# Reading the interface between a nanobody and a metallo-beta-lactamase domain protein

The surface this nanobody covers is mostly loops, with a little helix at one side. It includes a histidine-rich patch, a small greasy spot made of proline and methionine, and a glycine-rich loop that leads into exposed lysine, tryptophan and arginine side chains. The target is a metallo-beta-lactamase domain-containing protein from Actinomycetes.

Target sequence: MLIDDDLRLTKTSVGPMDNNAYLLTVGDDALLIDAAAEADVLLNQVQGLNLVGVVTTHRHHDHIGALAEVIAATGAHAYAGRPDAAAITEATGVACREVWDGDEIELGPVRLQVIGLVGHTPGSITLALSPADGPVRLFTGDSLFPGGVGKTWRPGDFVTLLADVEAKLFEPYGDDTIVHPGHGADTTLGAERPHLDEWRARGW

Starting nanobody: QVQLQESGGGLVQPGGSLRLSCAASGSLFKYYDFGWYRQPPGKQREWVATIESGGYTYYADSVKGRFAISRDNAKNTVYLQMNDLKPEDTAVYYCNAFRGFLDSWGQGTQVTVSS

Predicted complex (target, then binder):
């Protein structure tokens, strides 16, 4: 779909875990977010494009299943959140450029802001896309979904993740902001914001 | 969708050992993360241990050094080896399979540590 002038977004559900792979294109340049599965499908989508990068939102294996094959076929740069990068390299053999909270990733003239969100994994990242026209888009991986934040298990991880999500996503961005999660359907910050107290009381 | 069945609970004396098993149905076992949780009598369910699909393990402070979580992808089974059991470990133990936001729970297995 066309986001802004020549900026396009393609969402593809891949693999048996319903992982969302997001392809951003501007002109002939492309950025892929989560090469999760079905490398042949992903490679077909980037055919004829200059794939400049693949961003991995976090280290869980269902989000990295096609990473090695896509990098080998395209020569794209692999990006990962600093605390997760070593685990991704260990699992895939792919050297990752480390990014973290406050960094930017370039796609031609477009800048995606990197936001570190600790709790689901130590090194989960969200990418913020702020187009010239239309709403901000957040590619949240498994940190924020319709109905809640991602699964946590250690004491304090839920409180940490919810605090990060509130301070770094809900507070700075408006209600029309679109959320593109690592699995399943999109949402908006406006649809989810009324439920924050419910999530806090629920504890998950 | 994954279905989970716990086994291996029972009555044990303090200082004893038990191994819990969680058998998972379906072909997607290797993609799930798994956790063990427990519910002591009259208390809320609490987290015990997690094993990610990639093999990383995490433990609650109260069980660290005494419990070991493992997985066998060939047998679609997650284990919790519990050593040096204490009366406060008495609980119903639940297996949890999860990815992202979505999860599935087993029915639980009773562990009783009595002096």
């Amino acid at each position: 779909m066309l986001i802004d002038d020549d900026l396009r977004l393609t969402k593809t559900s891949v693999g048996p875990m319903d992982n969302n792979a997001y392809l951003l294109t501007v002109g002939d340049d492309a950025l892929l977010i989560d090469a999760a599965a079905e490398a042949d499908v992903l490679l077909n989508q980037v055919q004829g494009l200059n794939l400049v990068g693949v961003v991995t939102t976090h280290r869980h294996h269902d989000h990295i299943g096609a990473l090695a094959e896509v990098i080998a076929a395209t020569g794209a740069h692999a990006y990962a959140g600093r605390p997760d990068a070593a685990a991704i390299t260990e699992a895939t053999g792919v050297a990752c450029r480390e990014v973290w909270d406050g960094d930017e990733i370039e796609l031609g003239p477009v800048r995606l802001q990197v936001i570190g969100l600790v709790g689901h994994t130590p090194g989960s990242i969200t990418l913020a896309l702020s187009p010239a026209d239309g709403p901000v888009r957040l590619f949240t991986g498994d940190s924020l979904f319709p109905g809640g934040v991602g699964k946590t298990w250690r004491p304090g991880d839920f409180v940490t993740l919810l605090a990060d999500v509130e301070a770094k996503l809900f507070e700075p961005y408006g209600d029309d902001t679109i959320v593109h999660p690592g699995h399943g359907a999109d949402t908006t910050l406006g649809a989810e914001r009324p439920h924050l107290d419910e999530w806090r009381a629920r504890g998950w | 969708q994954v279905q989970l069945q716990e086994s291996g609970g029972g009555l044990v004396q303090p200082g004893g050992s038990l191994r819990l098993s969680c058998a998972a149905s379906g072909s997607l076992f290797k993609y799930y993360d798994f956790g063990w949780y427990r519910q002591p009598p009259g208390k809320q369910r609490e987290w015990v241990a997690t094993i990610e699909s990639g093999g990383y393990t995490y433990y609650a402070d109260s069980v660290k050094g005494r419990f070991a979580i493992s997985r066998d992808n060939a047998k679609n089974t997650v284990y919790l080896q519990m050593n040096d059991l204490k009366p406060e470990d008495t609980a119903v133990y639940y297996c949890n399979a999860f990815r992202g936001f979505l999860d599935s729970w087993g029915q639980g297995t009773q562990v009783t540590v009595s002096s």

The structures here are all computed, and every effect on binding comes from a model's assessment of the predicted interface, with nothing measured. Residues are numbered sequentially along each chain, not by an antibody scheme. Each mutant is built on and compared with the best design so far, called the parent.

## CDR2 and CDR3 against the target's loops

S53D changes a CDR2 serine that only grazes the target's His61. The model finds this mutant about as likely to bind as the parent, so the serine stays. The aspartate rests against His61 and hydrogen bonds to its backbone, but it also brings a negative charge close to the target's Asp62. Elsewhere, the binder's Asp33 gains a hydrogen bond to the target's His60, while the binder's Glu52 and Arg99 lose theirs to His60 and His183. The gains and costs probably cancel.

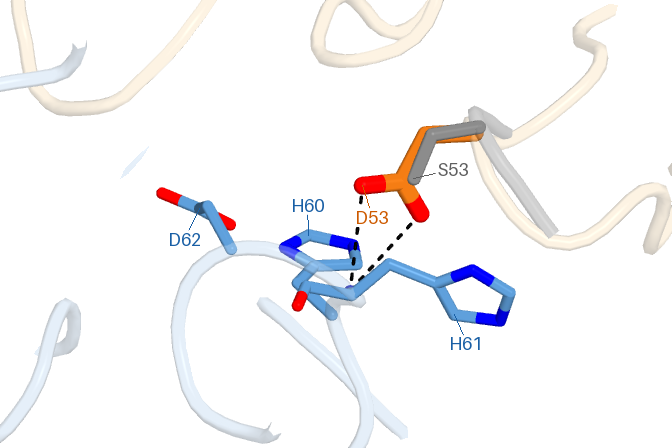
S53D beside the target's His60, His61 and Asp62, with the old side chain in gray, the new one in orange and target residues in blue. Only one of the repeated predictions is pictured each time, with dashes for its possible hydrogen bonds; only those that persist from model to model count as bonds in the text.

In CDR3, F101V replaces a phenylalanine that lies against the target's Phe145, Gly147, Gly148 and Trp204. The change is predicted to destabilize the complex. The model cannot place the mutant reliably, so there are no new contacts to read. One possibility is that valine, which branches right next to the backbone, suits this stretch of loop poorly.

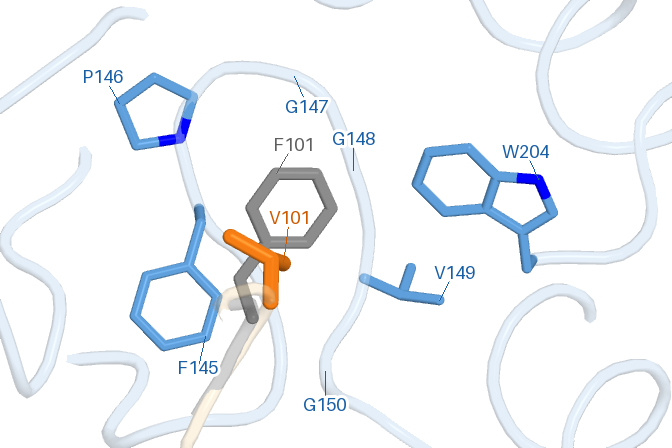
F101V with the target's Phe145 to Gly150 stretch and Trp204.

Y58N alters a CDR2 tyrosine that hydrogen bonds to the target's Arg59 and leans on Trp153 and Arg154. By the model, this mutant is less likely to bind, and its position on the target is uncertain. Asparagine can form hydrogen bonds, but it probably lacks the reach and the broad face needed to serve all those neighbors.

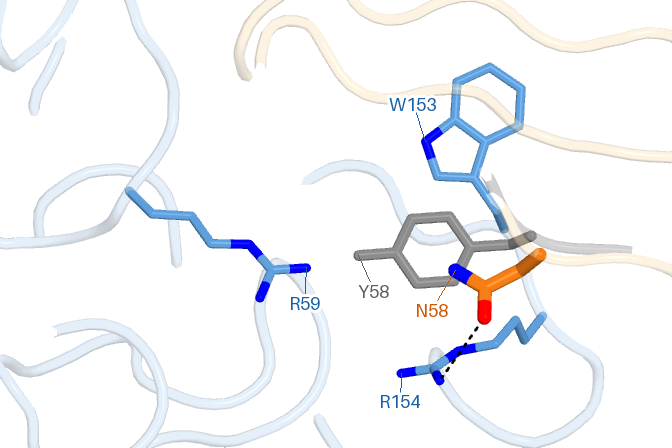
Y58N near the target's Arg59, Trp153 and Arg154.

Y58T swaps the same tyrosine, with its contacts to Arg59, Trp153 and Arg154, for threonine. Predicted stability falls here too, and again no dependable arrangement emerges. Threonine has a hydroxyl but holds it close to the backbone. Together, the two substitutions suggest that polarity alone cannot stand in for the long aromatic side chain.

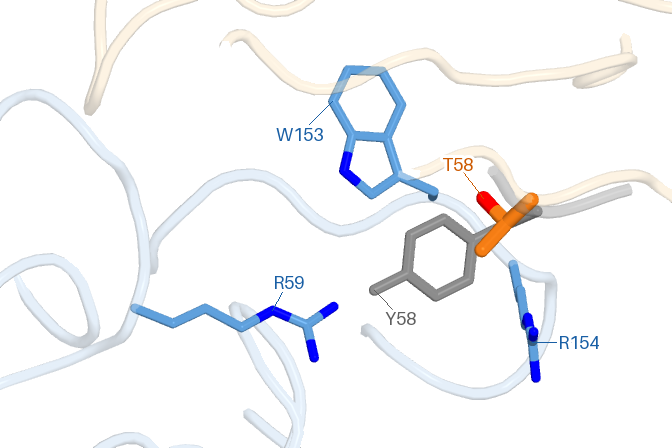
Y58T shown with Arg59, Trp153 and Arg154 of the target.

E52K reverses the charge of a CDR2 glutamate that forms a salt bridge with the target's Arg59 and both touches and hydrogen bonds to His60. This is predicted to destabilize the complex severely. Although the model offers no trustworthy geometry, the chemistry suggests a reason: lysine would remove the attraction to Arg59 and put repulsion in its place.

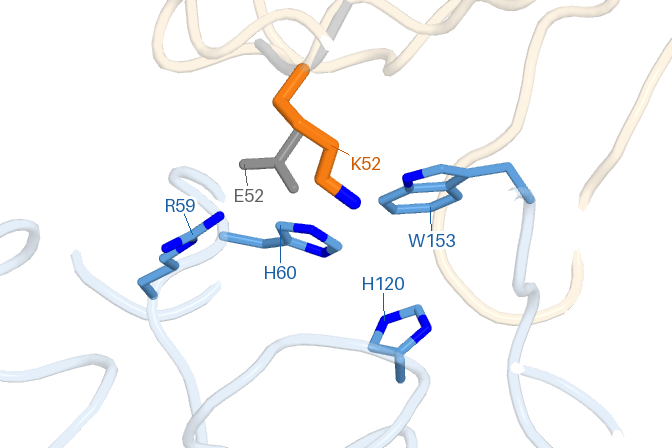
E52K laid onto the parent's pose, with the target's Arg59, His60, His120 and Trp153.

## Around the target's Lys151 and Trp153

F98G strips the side chain from a CDR3 phenylalanine that presses on the target's Lys151 and Trp153. The mutant is far more likely to bind, by the model, and becomes the parent. Gly98 itself hardly reaches either residue, and the new contacts appear elsewhere. The binder's Asp33 now touches and hydrogen bonds to the target's His60, as Glu52 gives up its bond to that histidine, and the binder's Tyr31 trades the target's Pro16 for Asp62. The ring may have been propping the surfaces apart, or glycine may let CDR3 take a better shape. A side chain can make plenty of contact and still be a liability.

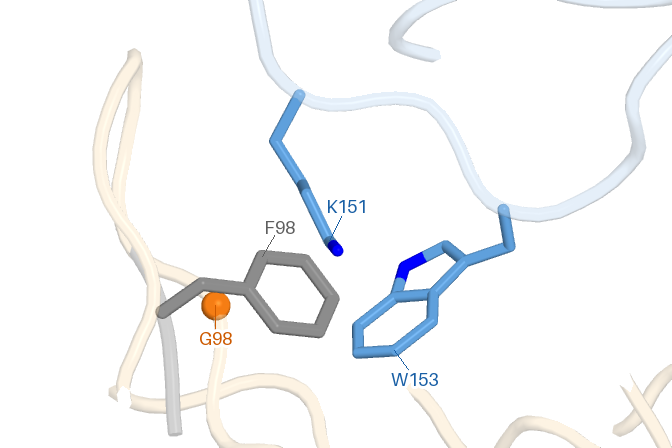
F98G next to the target's Lys151 and Trp153.

G35N adds a side chain at the end of CDR1, where the glycine just brushes the target's Trp153. The model predicts a large loss of stability and cannot settle on a binding position. Position 35 points toward the face of the nanobody that receives Trp153, so asparagine may take up space the tryptophan needs.

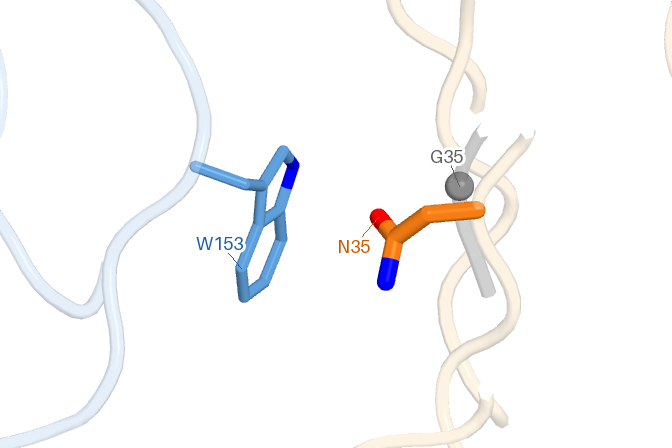
G35N alongside the target's Trp153.

Next door, F34Y puts a hydroxyl on a phenylalanine that is also in only marginal contact with Trp153. The predicted likelihood of binding is essentially unchanged, and the parent is retained. Tyr34 is just as remote from the tryptophan, although the binder's Tyr31 regains the target's Pro16. This side chain usually faces a nanobody's core, which could explain the indifference.

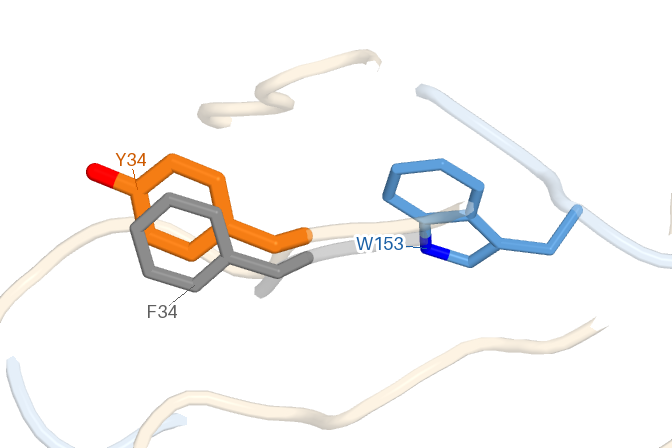
F34Y and the target's Trp153.

G100L changes a CDR3 glycine whose backbone hydrogen bonds to the backbone of the target's Lys151. The model rates the mutant less likely to bind. Leucine preserves that bond and reaches the target's Phe145 and His183, and the binder's Tyr31 again meets Pro16. However, the binder's Asp33, Ser53 and Phe101 lose their packing against His60, His61 and Gly148, respectively. Making room for leucine seems to shift the nanobody at a cost greater than the local gain.

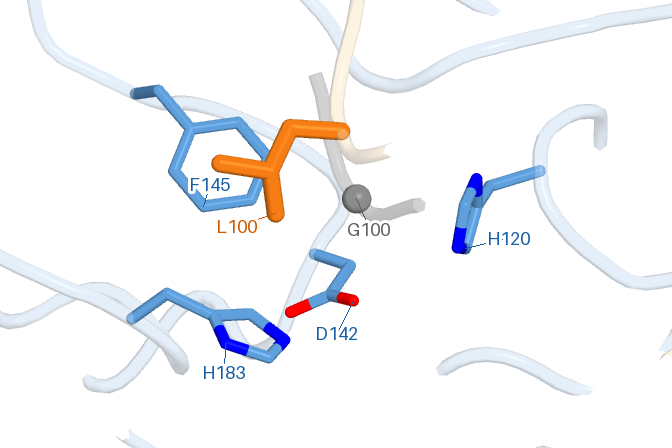
G100L among the target's His120, Asp142, Phe145 and His183.

G98Y puts an aromatic ring back where the parent's glycine barely meets Lys151 and Trp153. A strong destabilization of the complex is predicted. Locally the tyrosine looks productive, lying against both residues and hydrogen bonding to the Lys151 backbone. The binder's Tyr31 and Arg99 also gain contacts with the target's Pro16. But the binder's Asp33 loses its hold on His60, and its Leu28 comes off Met17. As with phenylalanine, bulk here appears to interfere with how the rest of the nanobody sits.

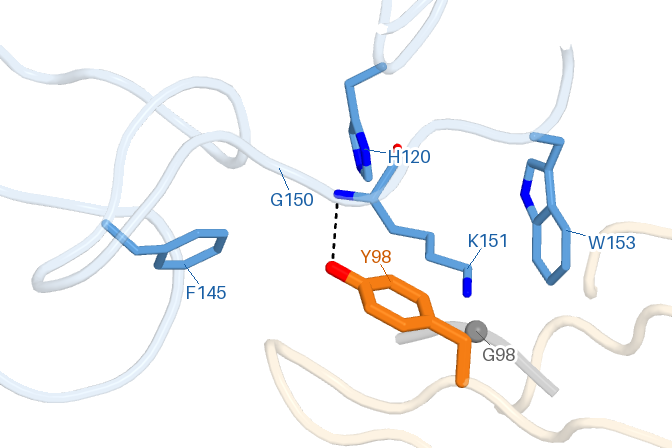
G98Y with the target's His120, Phe145, Gly150, Lys151 and Trp153.

## CDR2's helical neighbors and the CDR3 base

G54L gives a side chain to a CDR2 glycine that makes only glancing contact with the target's His61. The change is predicted to stabilize the complex and is carried forward, making F98G/G54L the parent. Leucine nestles against the target's Arg59, His61, Ile64 and Ala91, while the binder's Tyr31 takes over from Ser53 in packing on His61. The likely benefit is that it covers an unused hydrophobic patch formed by isoleucine, alanine and the nonpolar parts of arginine and histidine.

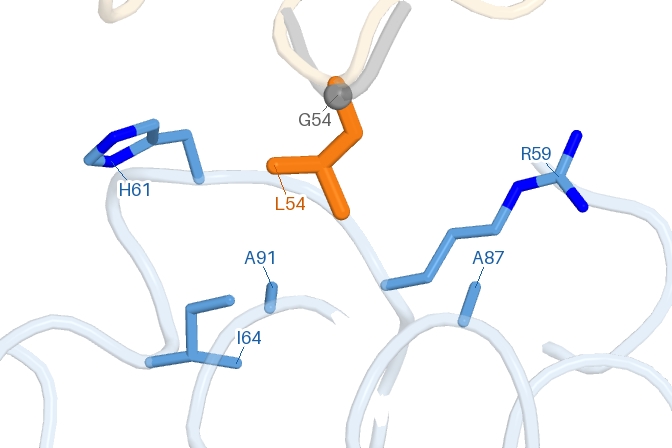
G54L with the target's Arg59, His61, Ile64, Ala87 and Ala91.

G98Y is now made on this parent, where Gly98 still only skims Lys151 and Trp153. Once more the model finds the mutant much less likely to bind. Tyrosine contacts the target's His120, Lys151 and Trp153 and bonds to the Lys151 backbone. This time the binder's Gly100 loses its own backbone bond to Lys151, and Phe101 lifts off Gly147 and Gly148. The lost contacts differ between the two backgrounds, but both cases fit the idea that a ring at 98 displaces its surroundings.

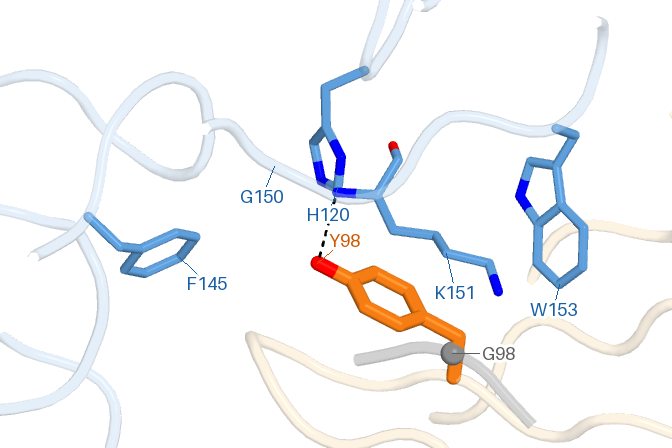
G98Y in the Leu54 background, near the target's His120, Phe145, Gly150, Lys151 and Trp153.

Y56D replaces a CDR2 tyrosine that rests on the target's Arg59 and Ala87. Predicted stability drops sharply. Aspartate finds no lasting partner, despite the arginine nearby, and the binder's framework Tyr37 loses its hydrogen bond to the target's Lys151. The short acid probably cannot cover the surface the ring did, and the target's Glu90 may make a negative charge unwelcome.

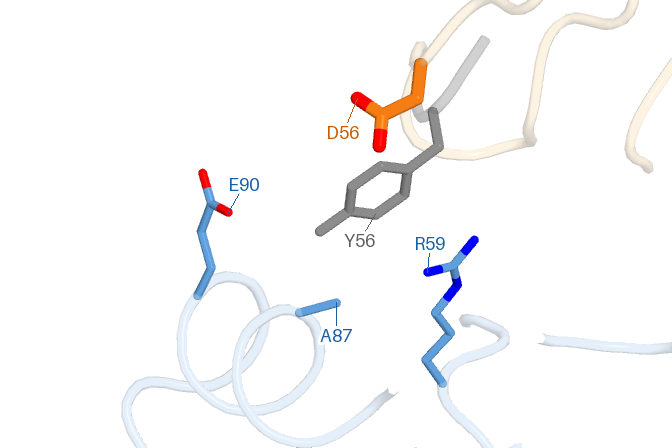
Y56D near the target's Arg59, Ala87 and Glu90.

## The Met17 patch and the Phe145 to Trp153 loop

L28I reshapes a CDR1 leucine that sits on the target's Pro16 and Met17. The complex is predicted to be neither more nor less stable to any real degree, so leucine remains. Isoleucine keeps Pro16 and lets go of Met17. The binder's Tyr31, Tyr32 and Arg99 also contact that methionine, which may make the loss easy to absorb.

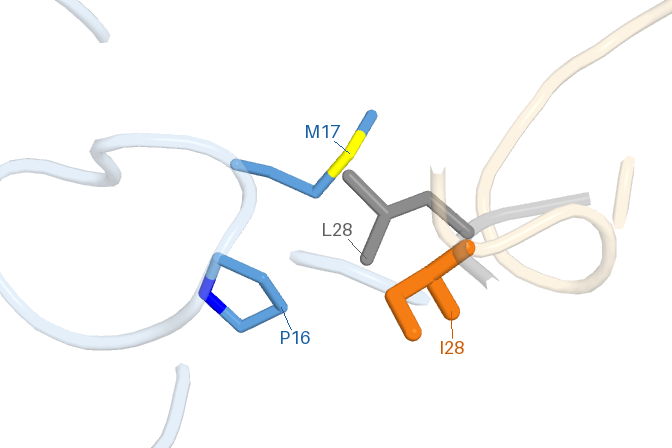
L28I at the target's Pro16 and Met17.

T50L enlarges a CDR2 threonine that packs against the target's Trp153. This mutant is less likely to bind, according to the model. Leucine still touches the tryptophan, and the binder's Trp47 picks up the target's Pro155, but the hydrogen bond from the binder's Tyr37 to Lys151 disappears. The extra bulk may nudge the target loop out of its preferred position.

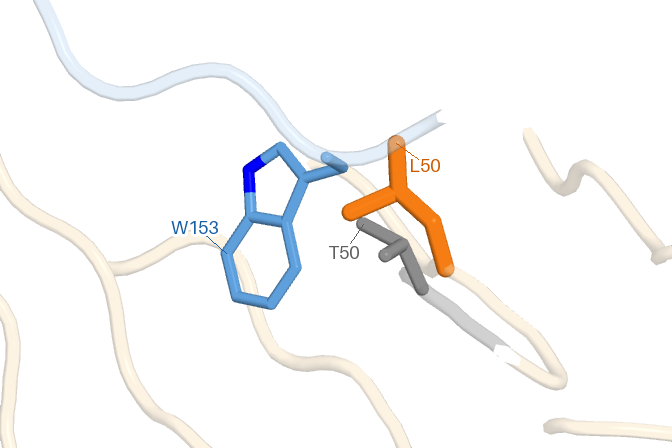
T50L against the target's Trp153.

F34W tries a larger ring in place of the CDR1 phenylalanine that scarcely contacts Trp153. The model sees no meaningful difference in stability, and the change is not kept. Trp34 makes no more contact than phenylalanine or tyrosine does, consistent with a side chain that plays little direct part in the interface.

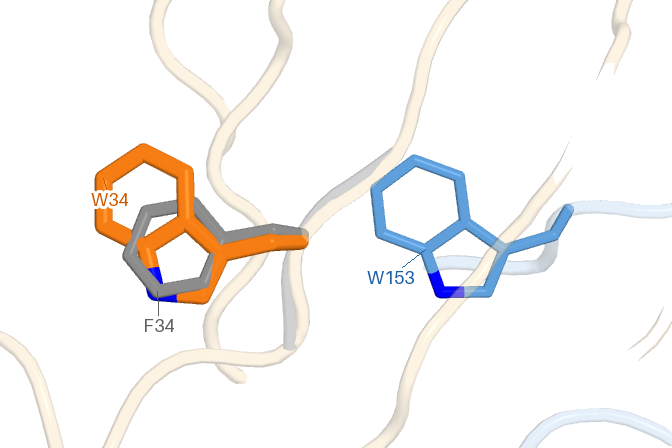
F34W shown with the target's Trp153.

F101N puts a small polar side chain in place of the CDR3 phenylalanine, which in this parent lies on the target's Phe145, Gly147 and Gly148. It is predicted to stabilize the complex and is adopted. Asparagine retains only the contact with Phe145, so the contacts do not explain the gain. Unlike valine, it is not branched next to the backbone and is comfortable in turns, which might suit this loop. Valine was tried on an earlier parent, though, so the comparison is imperfect.

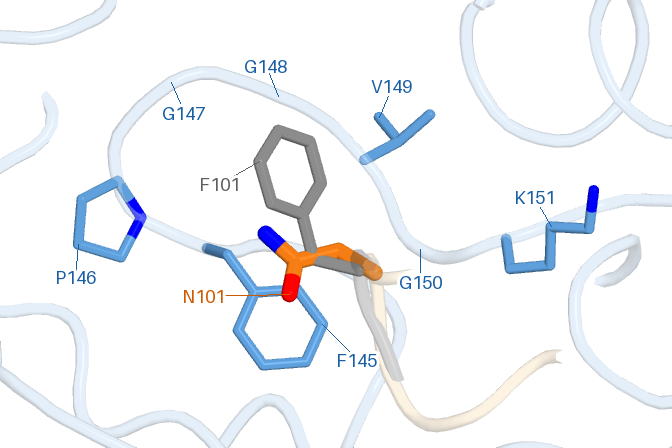
F101N beside the target's loop from Phe145 to Lys151.

## What the target wants from a binder

The best design overall is G54L/F98G/F101N. By the model it is far more likely to bind than the starting nanobody, and its interface is predicted with confidence.

Final nanobody: QVQLQESGGGLVQPGGSLRLSCAASGSLFKYYDFGWYRQPPGKQREWVATIESLGYTYYADSVKGRFAISRDNAKNTVYLQMNDLKPEDTAVYYCNAGRGNLDSWGQGTQVTVSS

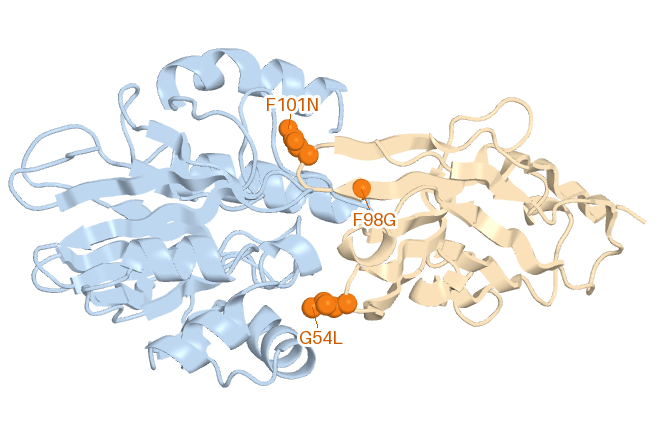
The whole final complex, with the target in pale blue, the binder in pale orange and side chains that differ from the start as orange spheres.

Around the target's Arg59, the predictions favor an acid at binder position 52 for the salt bridge, with tyrosines at 56 and 58. Position 54 benefits from leucine, which reaches the hydrophobic patch at Ile64 and Ala91. A positive charge at 52 and short polar replacements for either tyrosine are best avoided.

The target's Lys151 and Trp153 form the other anchor. In the modelled complex, the binder's Tyr37, Asn96, Asp103 and the Gly100 backbone supply polar partners for the lysine, while Trp47, Thr50 and Tyr58 help enclose the tryptophan. The binder's Asp33 and Arg99 add hydrogen bonds to the target's His60 and His183, though none of the mutants tests those two side chains directly.

Near Lys151 and Trp153, the predictions favor leaving room: glycine at binder positions 35, 98 and 100, and threonine over leucine at 50. Asparagine is preferred at 101, while 28, 34 and 53 tolerate the substitutions tried. Above all, avoid an aromatic ring at 98, whose attractive local contacts come with a much weaker predicted complex.